Engineer: This site on a bacterial acyl dehydratase is mostly β-sheet, with aromatic and aliphatic side chains lying among charged ones. How does a 70-residue minibinder cover the oily parts while satisfying their polar neighbours?

The target is: MATRAANVPAARQTGGTVTLHFEDLAPGQTYDLGSVTIDETEMFEFARRFDPQPFHVDPVAAKDTPFGGIIASGWYTGSLFMRMYADAVLSNAASHGSPGCEEMRWLSPIRAGDVLRGWVTVFDVQPSSKRPDRGTAFMLGEFLRDGEAVFRIRYRGYFGRRKAATGRGSG

The starting binder is: MTREERWERANDEFNRLVARMLELREEAAIAEGAKGGKISNPPPSDEVRAIIARLIELKKFMEELERQAQ

Folding the sequences together gives this model.
């Protein structure tokens, strides 16, 4: 059932083990997302479904482009980042979703066999006066290949406060 | 400079600082990583703190330029 694997809720993984609430997030914190090797089959399957431009799906046509061959869809790269972020950070967090990202950049072509190392850094946090049960954390995400950035995302997420989770349970 | 050019220069600085900060954090994590934990949050160095302060300024600056374009 492919529809839930990438979107396994953090609450399912963190029912009794949620360790990260809004109050725990602060500028300067970093999270190592680990590494991924770009799988040729996955990148083709993604592109045929979601981004079937010639340089993502047609090896012959791709040779006549500035890319010189098949490259991964940038949206596939973003989806991998989201999965690794969910696994490394959101799985233990009181995640309340996200309104989106401010910028996503595909800095260099990505090809089958590339090994990408992922990072997230919290650079700002803002409590919400209108939603006292949560706050916003502002995040910087990157994939590095051989130490150089190939993907960058600036985004934000909503995270629940510990007070909302604990005050009623003890009463 | 035009509003667009000012925005692009700010965003370029933002991204250069992000790259530098992540490099510093990776170096620090390697130095600390023999201790075990996968998610490591050592206190940021003075350099990392200065970068973060500048990133917040650049974010506000770029947001203001975007509002002016509306």
């Amino acid at each position: 059932m492919a529809t839930r694997a990438a979107n396994v809720p953090a609450a399912r993984q963190t029912g009794g083990t949620v360790t990260l609430h809004f109050e725990d997030l602060a500028p300067g914190q970093t999270y190592d997302l680990g590494s991924v090797t770009i799988d040729e089959t996955e990148m083709f399957e993604f592109a045929r479904r979601f981004d079937p431009q010639p340089f993502h799906v047609d090896p012959v046509a791709a040779k006549d482009t500035p890319f010189g061959g098949i490259i991964a869809s940038g949206w596939y790269t973003g989806s991998l980042f989201m999965r690794m972020y969910a696994d490394a950070v959101l799985s233990n967090a009181a995640s309340h979703g996200s309104p989106g990202c401010e910028e996503m950049r595909w800095l260099s072509p990505i090809r089958a066999g590339d090994v990408l190392r992922g990072w997230v850094t919290v650079f700002d946090v803002q409590p919400s006066s209108k939603r006292p049960d949560r706050g916003t954390a502002f995040m910087l995400g990157e994939f590095l290949r051989d130490g150089e950035a190939v993907f960058r995302i600036r985004y934000r997420g909503y995270f629940g406060r510990r007070k909302a989770a604990t005050g009623r349970g003890s009463g | 400079m035009t509003r667009e050019e000012r925005w692009e220069r700010a965003n370029d600085e933002f991204n250069r600082l992000v790259a530098r900060m992540l490099e510093l954090r990776e170096e620090a994590a390697i130095a600390e990583g023999a201790k075990g934990g996968k998610i490591s949050n050592p206190p940021p160095s003075d350099e990392v703190r200065a970068i973060i302060a500048r990133l917040i300024e650049l974010k506000k600056f770029m947001e203001e330029l975007e509002r002016q374009a509306q």

Analyst: It sets two helices and their connecting loop against the sheet. All the structures and effects on binding here are computed predictions, with no experiment behind them. Each trial is compared with the parent sequence, the best design up to that point.

Engineer: Take Asn15Phe with Arg25Gly, in the binder's first helix. Asn15 rests against target Arg152, while Arg25 hydrogen-bonds to target Thr30 and the Gly28 backbone.

Analyst: The pair is expected to hurt, and no reliable bound arrangement emerges. Glycine may loosen the helix, or phenylalanine may fit badly among charged neighbours, but the effects can't be separated.

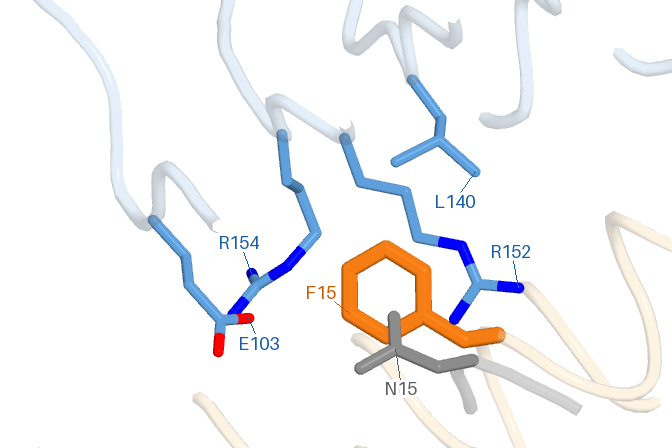
Asn15Phe is shown near target Glu103, Arg152 and Arg154, with the old side chain gray, the new one orange and target residues blue. In every panel, a dashed line is a polar contact in that particular model; the text goes by what most predictions agree on, which may be fewer bonds.

Engineer: What about Phe14Glu? That first-helix ring lies against target Phe123, Leu140 and Arg154.

Analyst: It is expected to hurt, and the binder's placement becomes uncertain. A carboxylate probably pays too much to shed its water on this largely hydrophobic patch, even with an arginine nearby.

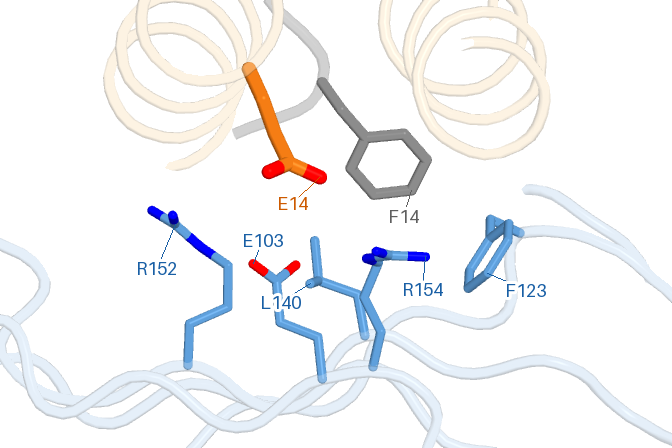
Phe14Glu is shown with target Phe123, Leu140 and Arg154.

Engineer: Two turns along, Met21 touches target Thr121. What does Met21His do?

Analyst: This substitution is also expected to hurt. There is no dependable structure to inspect, though a rigid, polar ring may suit the spot less than a flexible, nonpolar chain.

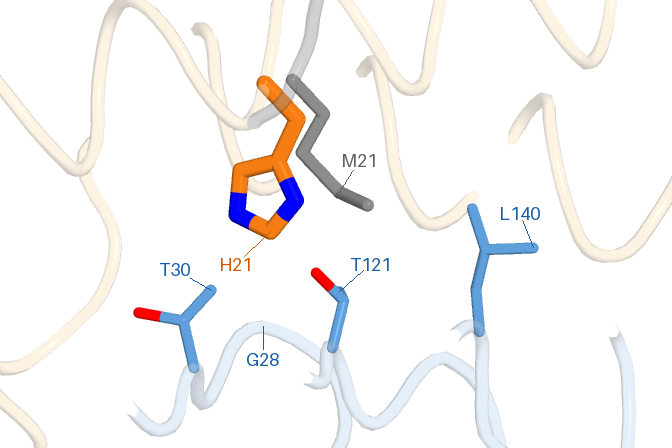
Met21His is shown with target Thr30, Thr121 and Leu140.

Engineer: And Arg25Asn, replacing the arginine that hydrogen-bonds to target Gly28 and Thr30?

Analyst: Little change is expected, so the parent sequence stays. Asn25 hydrogen-bonds to target Thr121 instead, which may make up for the lost bonds.

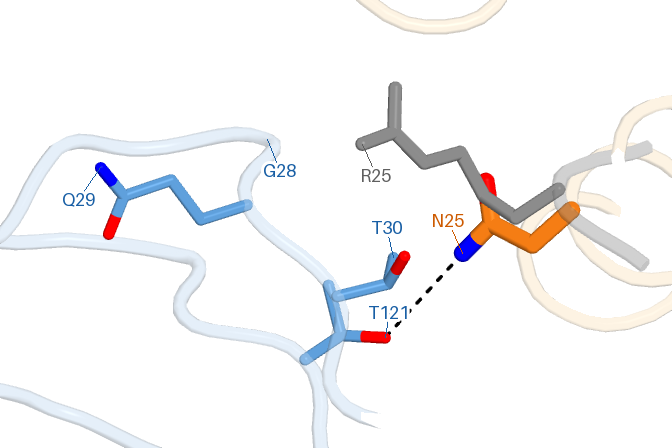
Arg25Asn is shown with target Gly28, Thr30 and Thr121.

Engineer: Next door, Glu26 only grazes target Trp119 and Leu144. How does Glu26Arg fare?

Analyst: It is expected to help greatly, and it enters the parent sequence. Arg26 lies against both residues and forms a salt bridge with target Glu142. Its long chain probably covers the hydrophobic surface while its positive tip turns repulsion into attraction. Elsewhere, binder Asn15 gains a hydrogen bond to target Arg154, and target Leu140 trades contact with binder Phe14 for Leu22.

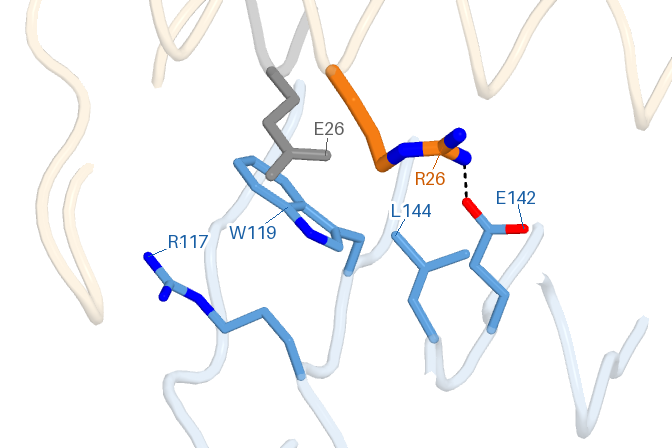
Glu26Arg is shown with target Trp119, Glu142 and Leu144.

Engineer: In the second helix, Lys59 contacts target Phe123 and Phe138 and forms a salt bridge with Asp124. What happens with Lys59Leu?

Analyst: Expect it to hurt badly. Leu59 touches target Phe123 and Arg154, but the salt bridge is gone. Binder Asn11 also loses its hydrogen bonds to target Glu103 and Arg154, and binder Phe14 leaves Phe123. Lysine seems to serve both the aromatic rings and the acid, perhaps steadying the neighbouring helix too.

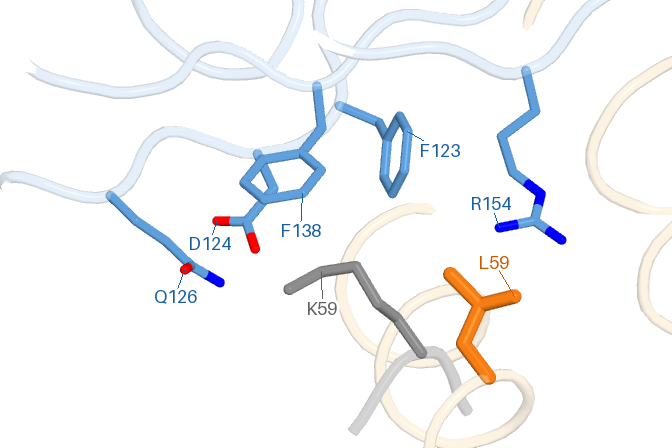
Lys59Leu is shown with target Phe123, Asp124, Phe138 and Arg154.

Engineer: The binder's loop has Gly36, which scarcely reaches target Asp32. What of Gly36Ile?

Analyst: That is expected to help, and it is carried forward. Ile36 settles against target Asp32 and Gly34, probably covering strand surface that glycine leaves open.

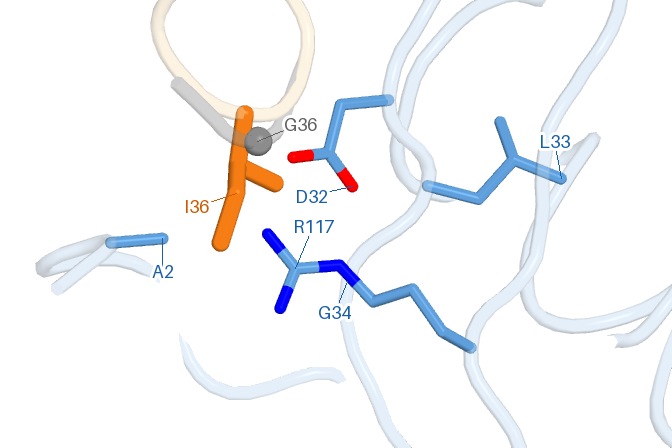
Gly36Ile is shown with target Asp32, Leu33 and Gly34.

Engineer: Back in the first helix, Ala29 sits against target Trp119. What does Ala29Leu bring?

Analyst: It is expected to hurt severely. Leu29 retains Trp119 and adds target Thr30, yet binder Ile30 loses Trp119, Ile36 loses target Asp32, and binder Ser40 loses its backbone hydrogen bond to Thr30. The larger side chain may wedge helix and loop away from the sheet.

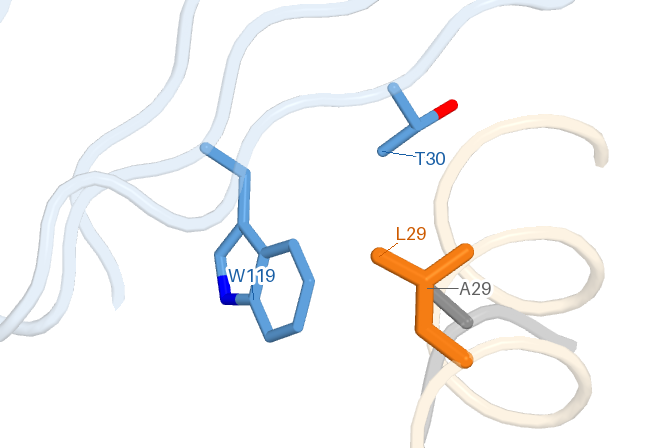
Ala29Leu is shown with target Thr30 and Trp119.

Engineer: Consider Leu22Phe with Arg26Lys, in the same helix. Leu22 touches target Leu140 and Glu142, and Arg26 engages target Trp119, Leu144 and Glu142.

Analyst: Together they are expected to hurt a great deal. Phe22 spreads onto target Trp119, Val120 and Gly141, Lys26 keeps the packing and salt bridge, and binder Ile36 slips off target Asp32. Those contacts don't readily explain so large a drop. Crowding by the ring and loss of arginine's broad tip are both possible, and neither is isolated.

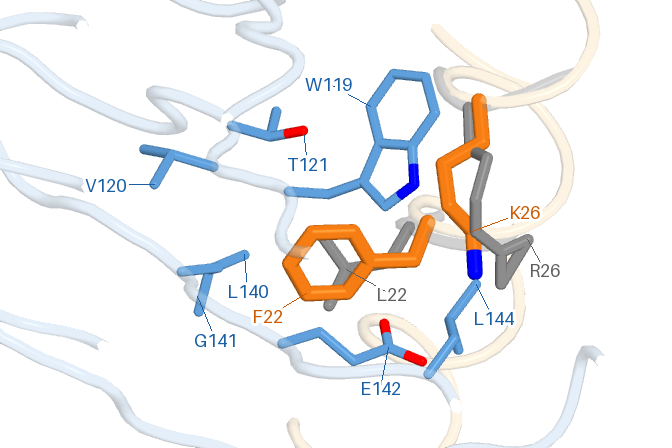
Leu22Phe and Arg26Lys are shown with target Trp119, Leu140, Glu142 and Leu144.

Engineer: Suppose Ala29Leu comes with Gly37Asn. Ala29 meets target Trp119, and the loop's Gly37 shares a backbone hydrogen bond with target Asp32.

Analyst: This combination is expected to hurt heavily as well. Leu29 again reaches target Thr30, Asn37 holds no lasting contact, and binder Ile36 loses target Asp32 and Gly34. The loop may be displaced, but Ala29Leu carries a large penalty alone, so the asparagine's share is unclear.

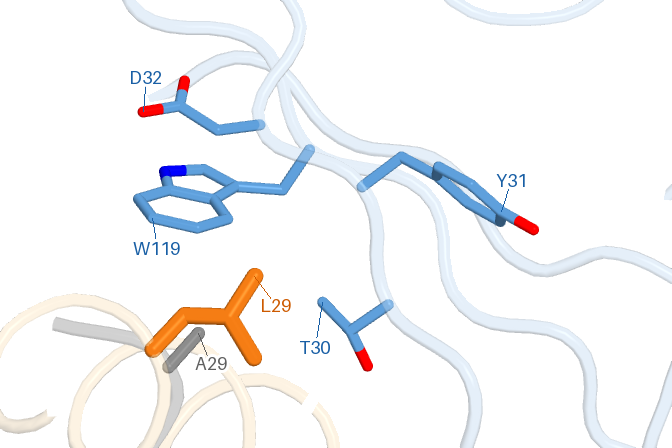
Ala29Leu is shown with target Thr30, Tyr31, Asp32 and Trp119.

Engineer: How about Ile36Val, where the isoleucine covers target Asp32 and Gly34?

Analyst: It is expected neither to help nor to hurt, and isoleucine stays. Val36 keeps only Gly34, suggesting that a smaller branched side chain is enough.

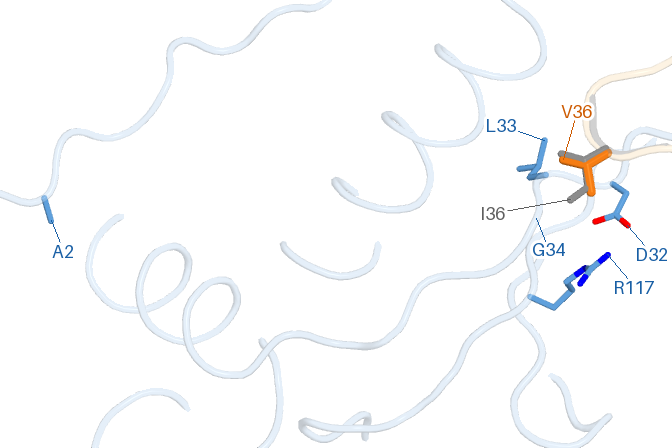
Ile36Val is shown with target Asp32 and Gly34.

Engineer: Further along the loop, Lys38 brushes target Thr30 and Tyr31. Does Lys38Tyr matter?

Analyst: No real difference is expected, and it isn't kept. Tyrosine makes the same glancing contact, so this side chain probably contributes little.

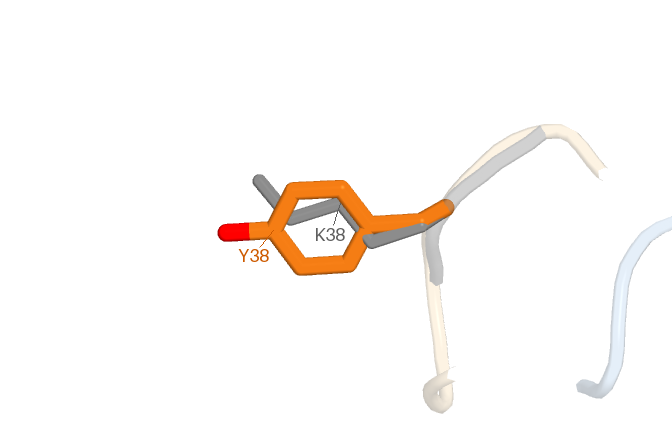
Lys38Tyr is shown with no target residue near enough to draw.

Engineer: What about Val18Ala with Met21Leu? In the first helix, Val18 touches target Leu140 and Met21 touches target Thr121.

Analyst: The two are expected to help, and both join the parent sequence. Each position keeps its partner, while binder Phe14, Leu22 and Arg25 gain packing against target Leu140, Arg152 and Thr30, respectively. Shorter side chains that favor a helix may let it seat more closely, though neither substitution can take the credit alone.

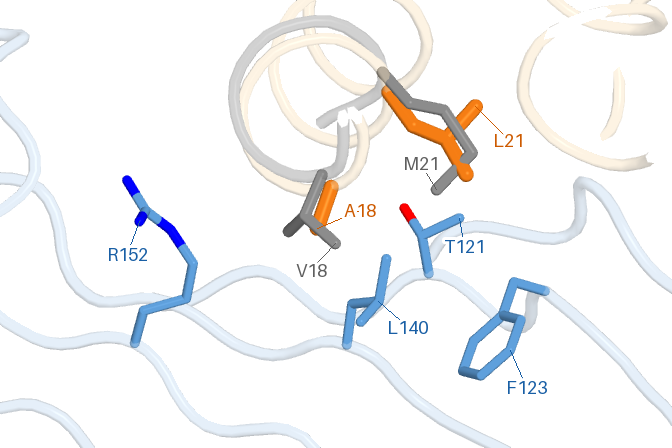
Val18Ala and Met21Leu are shown with target Thr121 and Leu140.

Engineer: In the loop, Ser40 pairs its backbone with that of target Thr30. What follows from Ser40Gln?

Analyst: Predicted binding is about the same, so serine remains. Gln40 keeps that hydrogen bond, plausibly because it needs no particular side chain. Binder Arg25 gains contact with target Gly28, while Ile36 loses target Asp32.

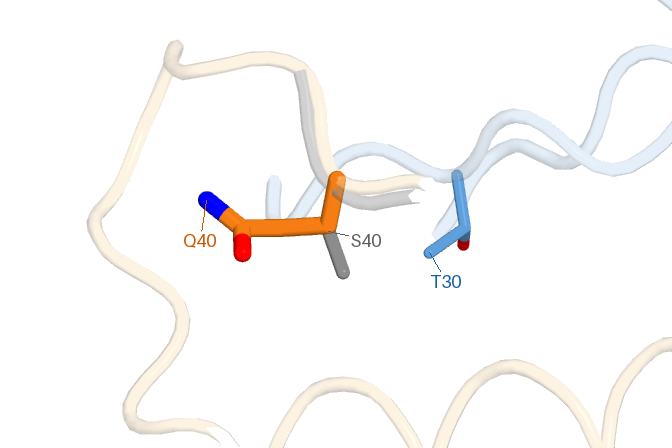
Ser40Gln is shown with target Thr30.

Engineer: And Ala19Ile, at a first-helix position that just skims target Arg152?

Analyst: The expected effect is neutral, leaving the parent sequence unchanged. Ile19 does rest against Arg152, but this apparently peripheral contact seems to add little.

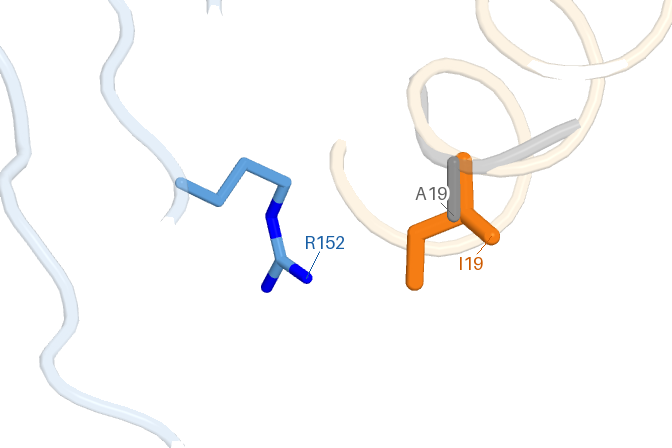
Ala19Ile is shown with target Arg152.

Engineer: Which design ranks highest overall?

Analyst: The one carrying Val18Ala, Met21Leu, Glu26Arg and Gly36Ile. It is predicted to bind far better than the start, with a confidently modelled interface.

Its sequence is: MTREERWERANDEFNRLAARLLELRREAAIAEGAKIGKISNPPPSDEVRAIIARLIELKKFMEELERQAQ

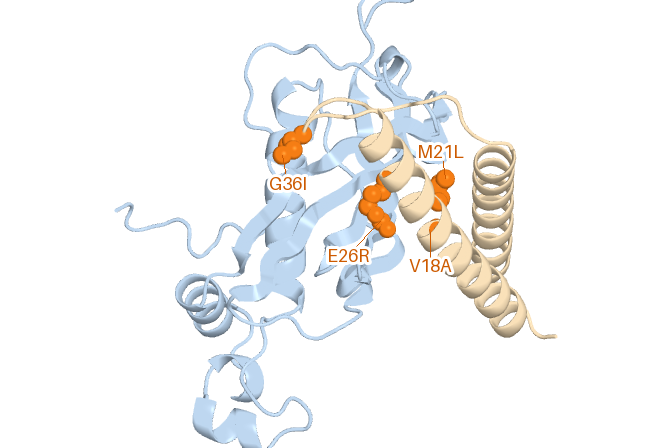
The final complex is shown with the target pale blue, the binder pale orange and side chains that differ from the start as orange spheres.

Engineer: So what does this target want from a binder?

Analyst: The predictions favor a compact nonpolar face on the first helix, with Phe14, Ala18, Leu21 and Leu22 over target Phe123, Leu140 and Thr121. They also favor long, positive side chains where hydrophobic surface adjoins an acid: Arg26 at target Trp119, Leu144 and Glu142, and Lys59 at target Phe123, Phe138 and Asp124. Binder Asn11 and Asn15 supply hydrogen bonds to target Glu103 and Arg154.

In the loop, the preference is for isoleucine or valine at 36, with the backbones of 37 and 40 bonded to target Asp32 and Thr30. Binder positions 19, 38 and 40 tolerate the replacements tried, and 25 accepts asparagine. The predictions argue against a charge like glutamate's at 14, histidine at 21, leucine's bulk at 29, and trading the lysine at 59 for a purely oily side chain.